The starting design was an 81-residue minibinder modelled against barstar, the barnase inhibitor, from Corynebacterium.

Target sequence: MSVGRAYVAFDLDQVPHGDIQDFLHWFDLAAEFDDDSGTTTPELTRWYEALRAQYQPTPGWDGTKYFVARDFVWARISDAAAEDTARQLARELGVGFYITGDSTIKVELPDGTVIA

Starting binder: NPPRYYVAADAVPVDGKLTVRTVAQDEDGRVVADVTKTGVDPDNPYGPLGIDLSSVPEELRAEVLETAKRARRFTIKMLNN

Structure prediction before any mutation:
């Protein structure tokens, strides 16, 4: 069974994304200091709710888990098929998309632009 | 201008421990470091990581180490949520 990846959807108005280094710096700070408040933007709420409905949280360390912060949602989903779903939802909802732990460091914008 | 490098990491639960992978790329997207530490303690977000940096260019070692440590802290925080 493959171990799930973590997917990050983020708000384009609040999160720097014109330079990959600025995005990575922001994410390091957000990861350190943001809280799982459960409250985010309407678009990120829709992204989260759509994914959660299909990939429900599961118990255990290797399970599906969500972190919902003001400017991003982090989703570790154990089903590898989720990657294409999460990407397509981000595109449709107009939010940024990032995969943690990929060998390629990049951000995908909903207009198809790749920031690398 | 100094060369730009981009560093990112993830800490992934594997068999009750964490596996931390850290990747550094240059501006052309070429991987200049790709380091994995297995068996990382999931109950200690702040202790020594024990990552072997010998394959990492000297100028990137501090950033690779700190990025790996942040990934560990973040994943422990997310998984305990």
């Amino acid at each position: 069974m493959s171990v799930g990846r973590a997917y990050v959807a983020f708000d384009l108005d609040q999160v720097p994304h014109g330079d990959i280094q600025d995005f990575l710096h922001w994410f390091d700070l957000a990861a350190e200091f943001d809280d799982d408040s459960g409250t985010t933007t309407p678009e990120l709420t829709r992204w989260y709710e759509a994914l959660r409905a299909q990939y429900q949280p599961t118990p255990g360390w290797d399970g599906t888990k969500y972190f919902v912060a003001r400017d991003f949602v982090w989703a570790r989903i154990s089903d590898a098929a989720a990657e294409d779903t999460a990407r397509q939802l981000a595109r449709e909802l107009g939010v940024g998309f990032y995969i943690t732990g990929d060998s390629t460091i990049k951000v995908e914008l909903p207009d198809g632009t790749v920031i690398a | 201008n100094p060369p730009r490098y981009y560093v990112a990491a993830d800490a992934v639960p594997v068999d009750g421990k964490l596996t931390v992978r850290t990747v550094a790329q240059d501006e052309d997207g070429r991987v200049v470091a790709d380091v994995t530490k297995t068996g990382v303690d999931p109950d200690n977000p702040y202790g020594p990581l024990g990552i072997d940096l010998s394959s990492v260019p000297e100028e990137l070692r501090a950033e690779v180490l700190e990025t790996a440590k942040r990934a560990r802290r973040f994943t422990i925080k997310m998984l305990n949520n």

All structures and binding outcomes described here were computed, not measured.

The binder met the target mainly through two strands and a helix. On the first strand, Y6 lay against target I20 and Q21, A8 against target I105, and D10 formed a salt bridge with target R76. On the second, Q25 hydrogen-bonded to the backbone of target S103 and I105. Binder P13, L18, P42 and L79 gathered around target W61. Along the helix, R70 and R73 paired with target D28 and E32, K77 hydrogen-bonded to the target backbone, and F74 and M78 rested on an aromatic patch.

Each candidate was made from the best design so far, termed the parent sequence. Mutations always refer to the binder.

## Candidate 1: R21E/F74R

Bearing R21E/F74R, the binder was predicted to bind the target more strongly. R74 kept the phenylalanine's contacts with target F27 and A31, lost that with target W74, and added a salt bridge to target D28. E21 gave up packing against target S103. The pose shifted, bringing binder M78 onto target F72 and binder L79 onto target W74. Arginine plausibly suited a nonpolar patch with an acidic rim, although neither mutation was tested alone. Both were carried forward.

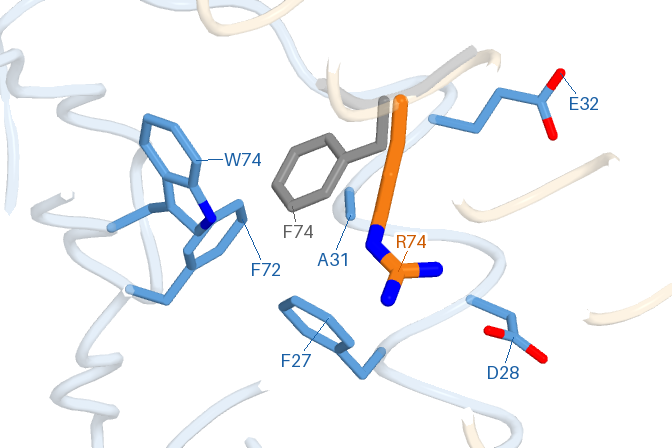
F74R beside target F27, D28, A31, E32, F72 and W74, with the old side chain gray, the new one orange and target residues blue. In every panel, a dashed line is a polar contact in that particular model; some don't hold up in repeat predictions, and the text doesn't count them.

## Candidate 2: G16L/Q25S

With G16L/Q25S in place, the binder was expected to bind less well. Position 16 only grazed target W61 either way. Serine lost the glutamine's hydrogen bonds to the backbone of target S103 and I105, perhaps because its hydroxyl could not reach them, though G16L may also have contributed. The parent sequence was retained.

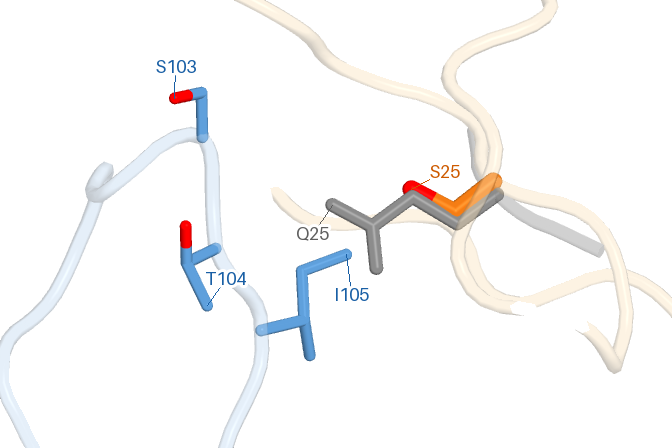
Q25S beside target S103, T104 and I105.

## Candidate 3: R73H

In terms of predicted binding, R73H was a step backward from the parent sequence. Histidine still lay against target E32, but the salt bridge was gone. Since histidine is shorter and mostly neutral, this position appeared to need a positive charge within reach of the carboxylate. R73 was kept.

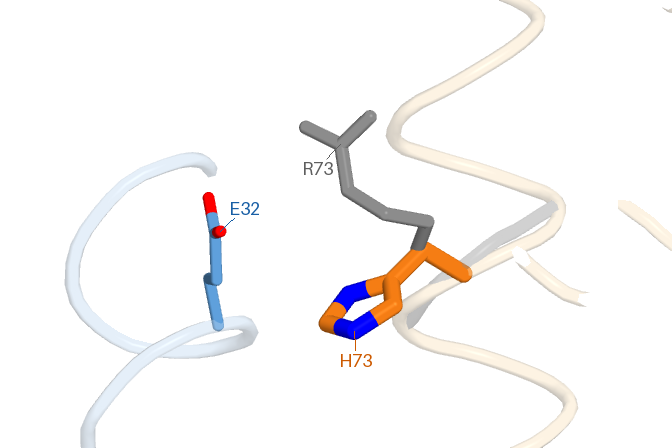
R73H beside target E32.

## Candidate 4: R70A/K77P

Carrying R70A/K77P, the binder was predicted to bind far less strongly. It could not be placed reliably, so its new contacts were unknown. Alanine could not sustain the salt bridge from R70 to target D28. Proline lacked the amine with which K77 bonded to the backbone of target A31, E32 and D34, and may have distorted the binder's helix. Both were discarded.

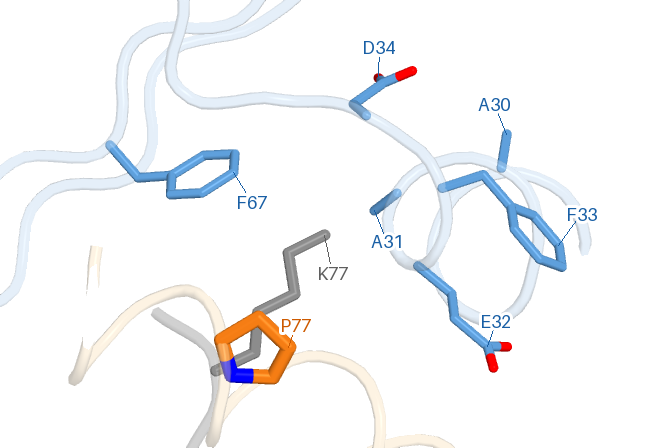
K77P with target A30, A31, E32, F33, D34 and F67.

## Candidate 5: A11P/V14Y

With A11P/V14Y in place, modelled binding was much worse. A11 had made a backbone hydrogen bond to target R76, whereas proline held no consistent contact. Position 14 stayed marginal. Binder D10 also lost its salt bridge to target R76, despite gains elsewhere around target W61. Proline, which restricts the backbone and lacks an amide hydrogen, may have disturbed the strand. Neither mutation was kept.

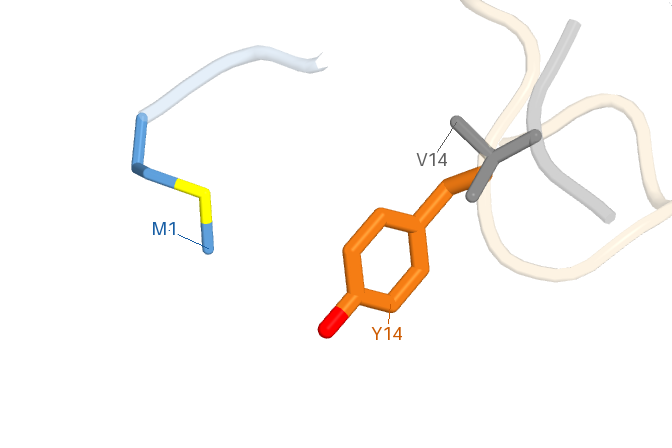
V14Y near target M1, with the old binder laid onto the new pose.

## Candidate 6: A8R/E21R/Q25T

For predicted binding, A8R/E21R/Q25T was a large step backward, and it was dropped. No dependable complex emerged. Arginine may have crowded the place where A8 met target I105, and threonine lacked the amide that had bonded to the target backbone. The effects of the three mutations could not be separated.

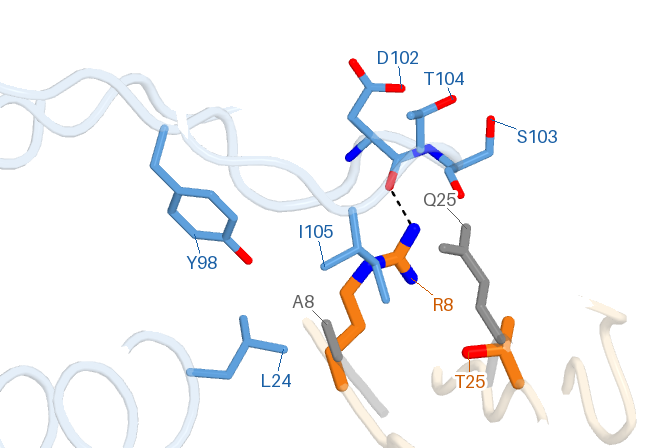
A8R and Q25T with target L24, Y98, D102, S103, T104 and I105.

## Candidate 7: K17I/Q25V/M78D

Bearing K17I/Q25V/M78D, the binder was predicted to bind much more weakly, and its placement was uncertain. K17 had been peripheral, but M78 had nestled among target A31, F67, F72 and W74, where burying a carboxylate would probably be costly. Valine also could not reproduce the side-chain hydrogen bonding of Q25. The parent sequence stood.

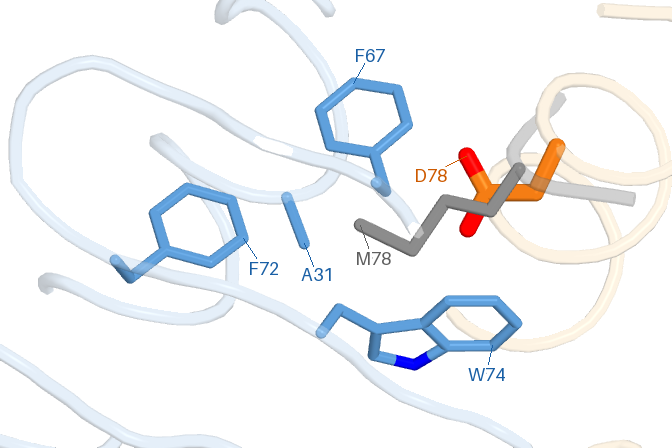
M78D with target A31, F67, F72 and W74, the variant laid onto the earlier design's pose.

## Candidate 8: K77I

With K77I alone, the binder was expected to bind far worse, and no reliable pose was found. Lysine had bonded to the backbone of target A31, E32 and D34, at the end of a helix where exposed carbonyls welcome a positive charge. Isoleucine offered neither charge nor a side-chain donor, suggesting that this cap was a major anchor. K77 was retained.

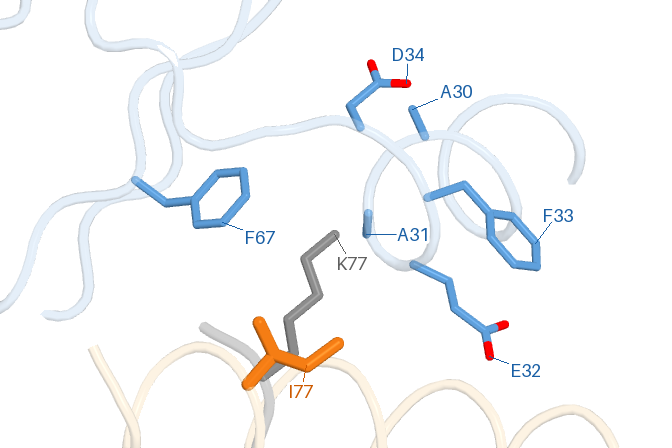
K77I with target A30 through D34 and F67, the variant laid onto the earlier design's pose.

## Candidate 9: A8W/V12Q/K77F

In computed binding, A8W/V12Q/K77F fell far behind the parent sequence and was set aside. The model was too uncertain to show new contacts. V12 had been marginal, but phenylalanine could not replace the lysine cap, and tryptophan may have been too bulky beside target I105.

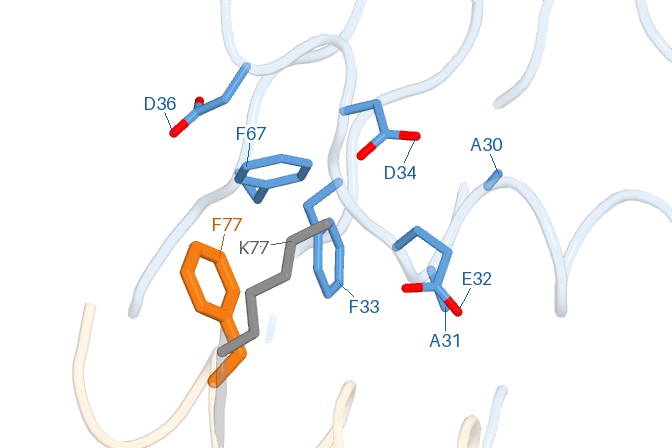
K77F with target A30 through D34, D36 and F67.

## Candidate 10: L18V

Bearing L18V, the binder was predicted to bind less strongly. Valine still touched target W61, and binder N80 gained a hydrogen bond to that residue, while binder R73 lost packing against target E32. The shorter side chain may have covered the indole ring less well than leucine, which was kept.

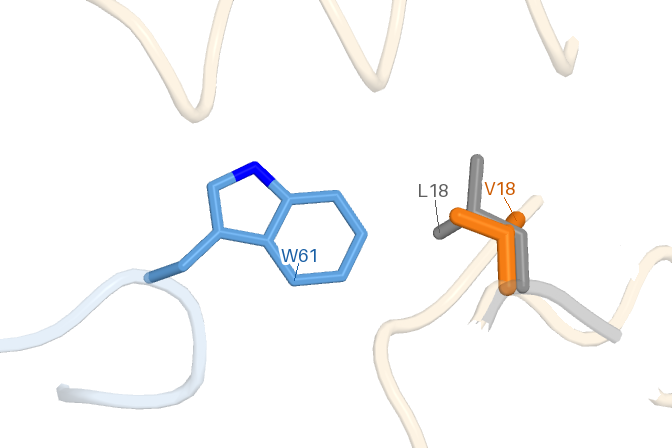
L18V beside target W61.

## Candidate 11: V12G/K17E

With V12G/K17E in place, modelled binding was worse. Both positions remained at the fringe of the interface, but binder P13 lost packing against target R76, as did binder N81 against target F67. Glycine may have loosened the strand, although the direct contacts offered no explanation. Neither mutation was adopted.

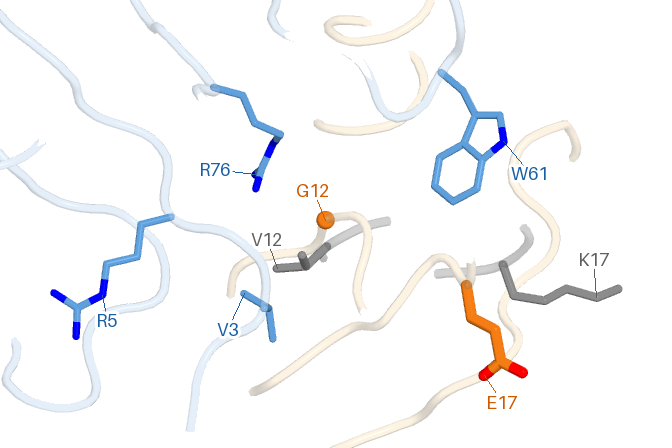
V12G and K17E with target V3, R5, W61 and R76.

## Candidate 12: D10I/R70P

In terms of predicted binding, D10I/R70P was a major setback and was discarded. No trustworthy pose was obtained. The mutations removed the charged partners of target R76 and D28, along with the group that had hydrogen-bonded to target T100. Either loss, or a proline within the helix, could have been responsible.

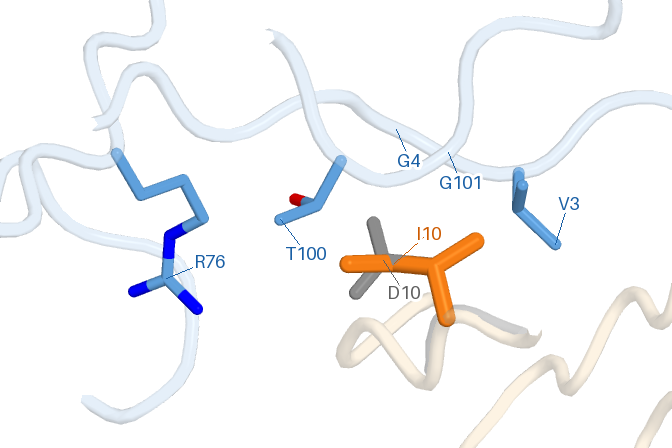
D10I with target V3, G4, R76, T100 and G101.

## Candidate 13: A8R/V12Y/L18I

Carrying A8R/V12Y/L18I, the binder was predicted to bind far less strongly. R8 and I18 still met target I105 and W61, respectively, and Y12 gained a hydrogen bond to target R5. However, binder D10 and A11 both lost their bonds to target R76, and binder Y6 left target I20. Added bulk may have displaced the first strand. The parent sequence was unchanged.

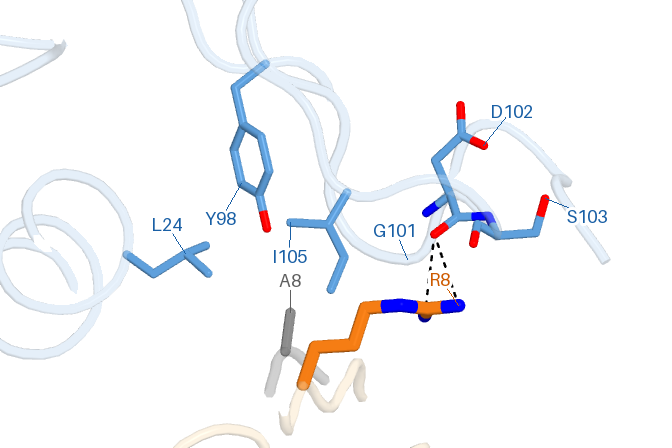
A8R with target L24, Y98, G101, D102, S103 and I105.

## Candidate 14: Q25N

With Q25N in place, the binder was expected to bind better. Asparagine preserved the hydrogen bonds to the backbone of target S103 and I105, while binder V23 gained packing against target I105 and binder V31 against target S103. Holding the same amide on a shorter side chain plausibly drew the surfaces together. Q25N joined the parent sequence.

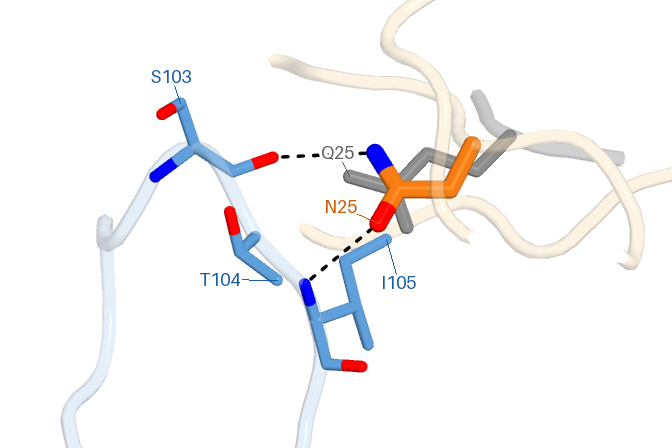
Q25N beside target S103, T104 and I105.

## Candidate 15: T19A/E21R/G50D

For predicted binding, T19A/E21R/G50D was an improvement over the parent sequence. E21 had only brushed target G101, whereas the restored arginine hydrogen-bonded to its backbone and lay against target S103. Positions 19 and 50 had no persistent target contact before or after. R21 thus offered the most visible explanation, but indirect effects of the others could not be excluded. All three were carried forward.

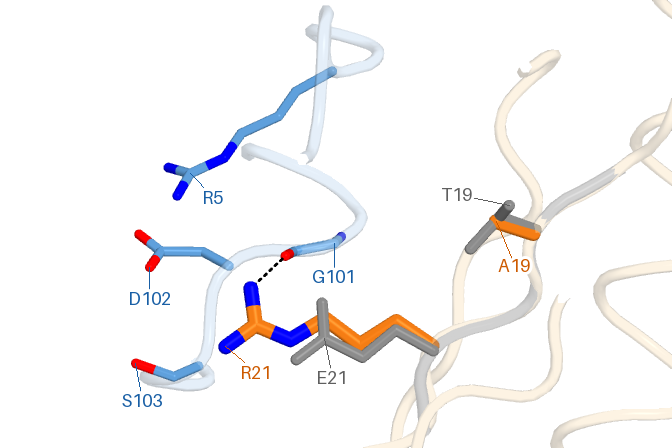
E21R and T19A with target R5, G101, D102 and S103.

## Candidate 16: A8R/V12E

Bearing A8R/V12E, the binder was predicted to bind much more weakly. R8 added a hydrogen bond to the backbone of target D102, and E12 settled against target V3. Yet binder V23 lost its packing against target S103 and I105, and binder N25 its bond to target S103. The long arginine may have wedged this target loop away from the second strand. The pair was dropped.

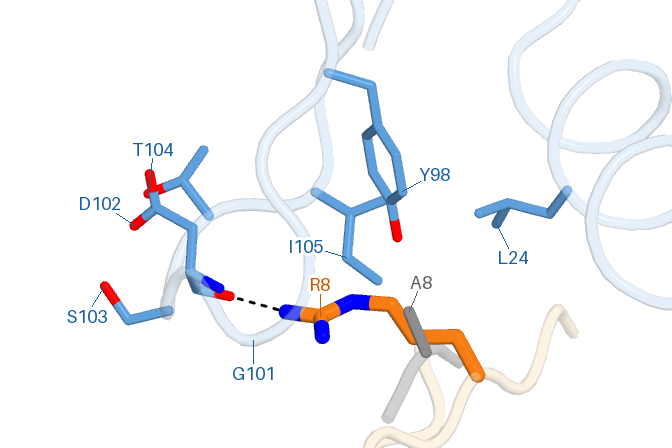
A8R with target L24, Y98 and G101 through I105.

## Candidate 17: L18A

With L18A in place, computed binding was worse. Alanine scarcely reached target W61, and new contacts from binder V14 and R74 to target V3 and E32 apparently did not compensate. Together with L18V, this suggested that the tryptophan needed a nonpolar partner of leucine's reach. L18 was retained.

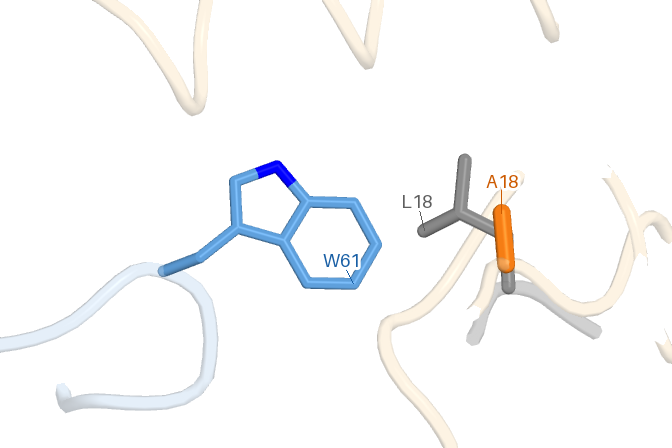
L18A beside target W61.

## Candidate 18: V12Y/P13V/M78K

In modelled binding, V12Y/P13V/M78K was a step backward. Y12 gained packing against target V3 and G4, while V13 lost the proline's contact with target R76. K78 stayed on target F67 and W74 and bonded to the backbone of target A31, but left target F72. Binder L18, R70 and R74 also lost packing, suggesting a generally poorer fit. None of the mutations was kept.

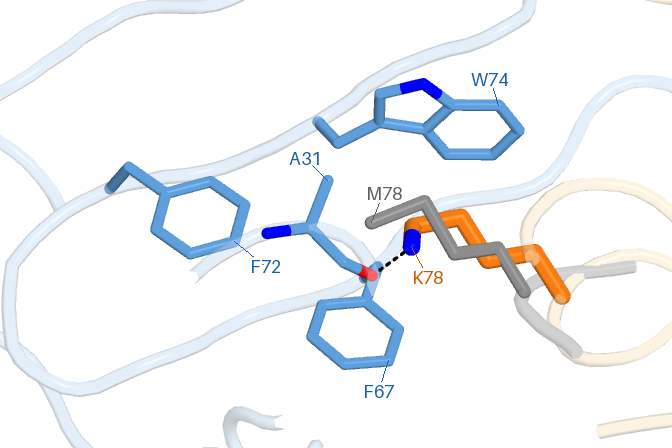
M78K with target A31, F67, F72 and W74.

## Candidate 19: R21E/R70L/L79F

Bearing R21E/R70L/L79F, the binder was predicted to bind far less strongly. E21 lost the hydrogen bond to target G101, and L70 touched target D28 without a salt bridge. F79 packed more widely, against target W61, K65, W74 and R76, but lost the backbone hydrogen bond to target K65. The combined polar losses probably outweighed the added packing, and the candidate was discarded.

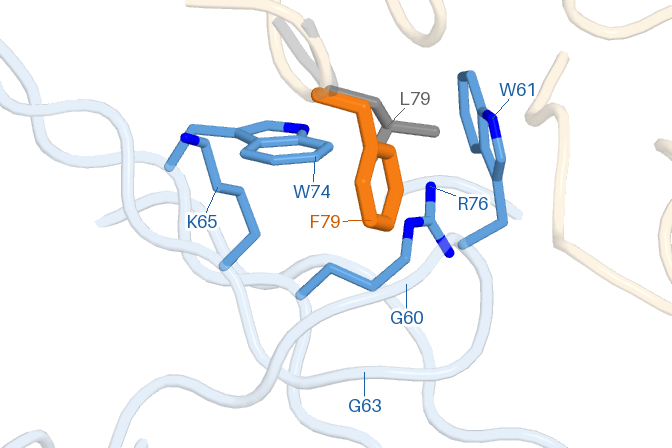
L79F with target G60, W61, G63, K65, W74 and R76.

## The final design and the target's preferences

The best design was candidate 15, which differed from the start by T19A/Q25N/G50D/F74R. Its predicted binding was far better than that of the starting design, and its interface was modelled with confidence.

Final binder: NPPRYYVAADAVPVDGKLAVRTVANDEDGRVVADVTKTGVDPDNPYGPLDIDLSSVPEELRAEVLETAKRARRRTIKMLNN

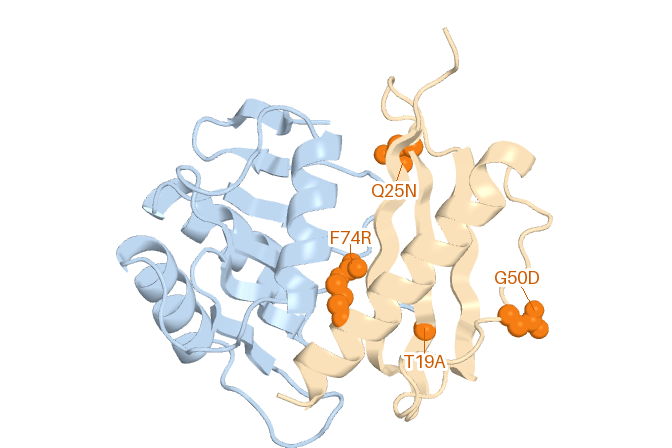
The final complex, with the target pale blue, the binder pale orange and side chains that differ from the start as orange spheres.

On the binder's helix, the predictions favored long, positively charged side chains: R70 and R74 facing target D28, R73 facing target E32, and especially K77 capping the target helix. Beside these, they favored nonpolar M78 among target F67, F72 and W74, with binder P13, L18 and L79 around target W61.

On the strands, they favored a small residue at position 8, D10 and the A11 backbone engaging target R76, and R21 and the short amide of N25 bonding to the target loop from G101 to I105. Single mutations supported the preferences at positions 18, 25, 73 and 77, while the rest were inferred from combined changes.

The predictions argued against removing the helix's positive charges, shortening L18, losing the amide at 25, placing bulk at 8 or charge at 78, and introducing proline at 11, 70 or 77. They also disfavored new contacts gained at the expense of established bonds to target R76 or the target backbone.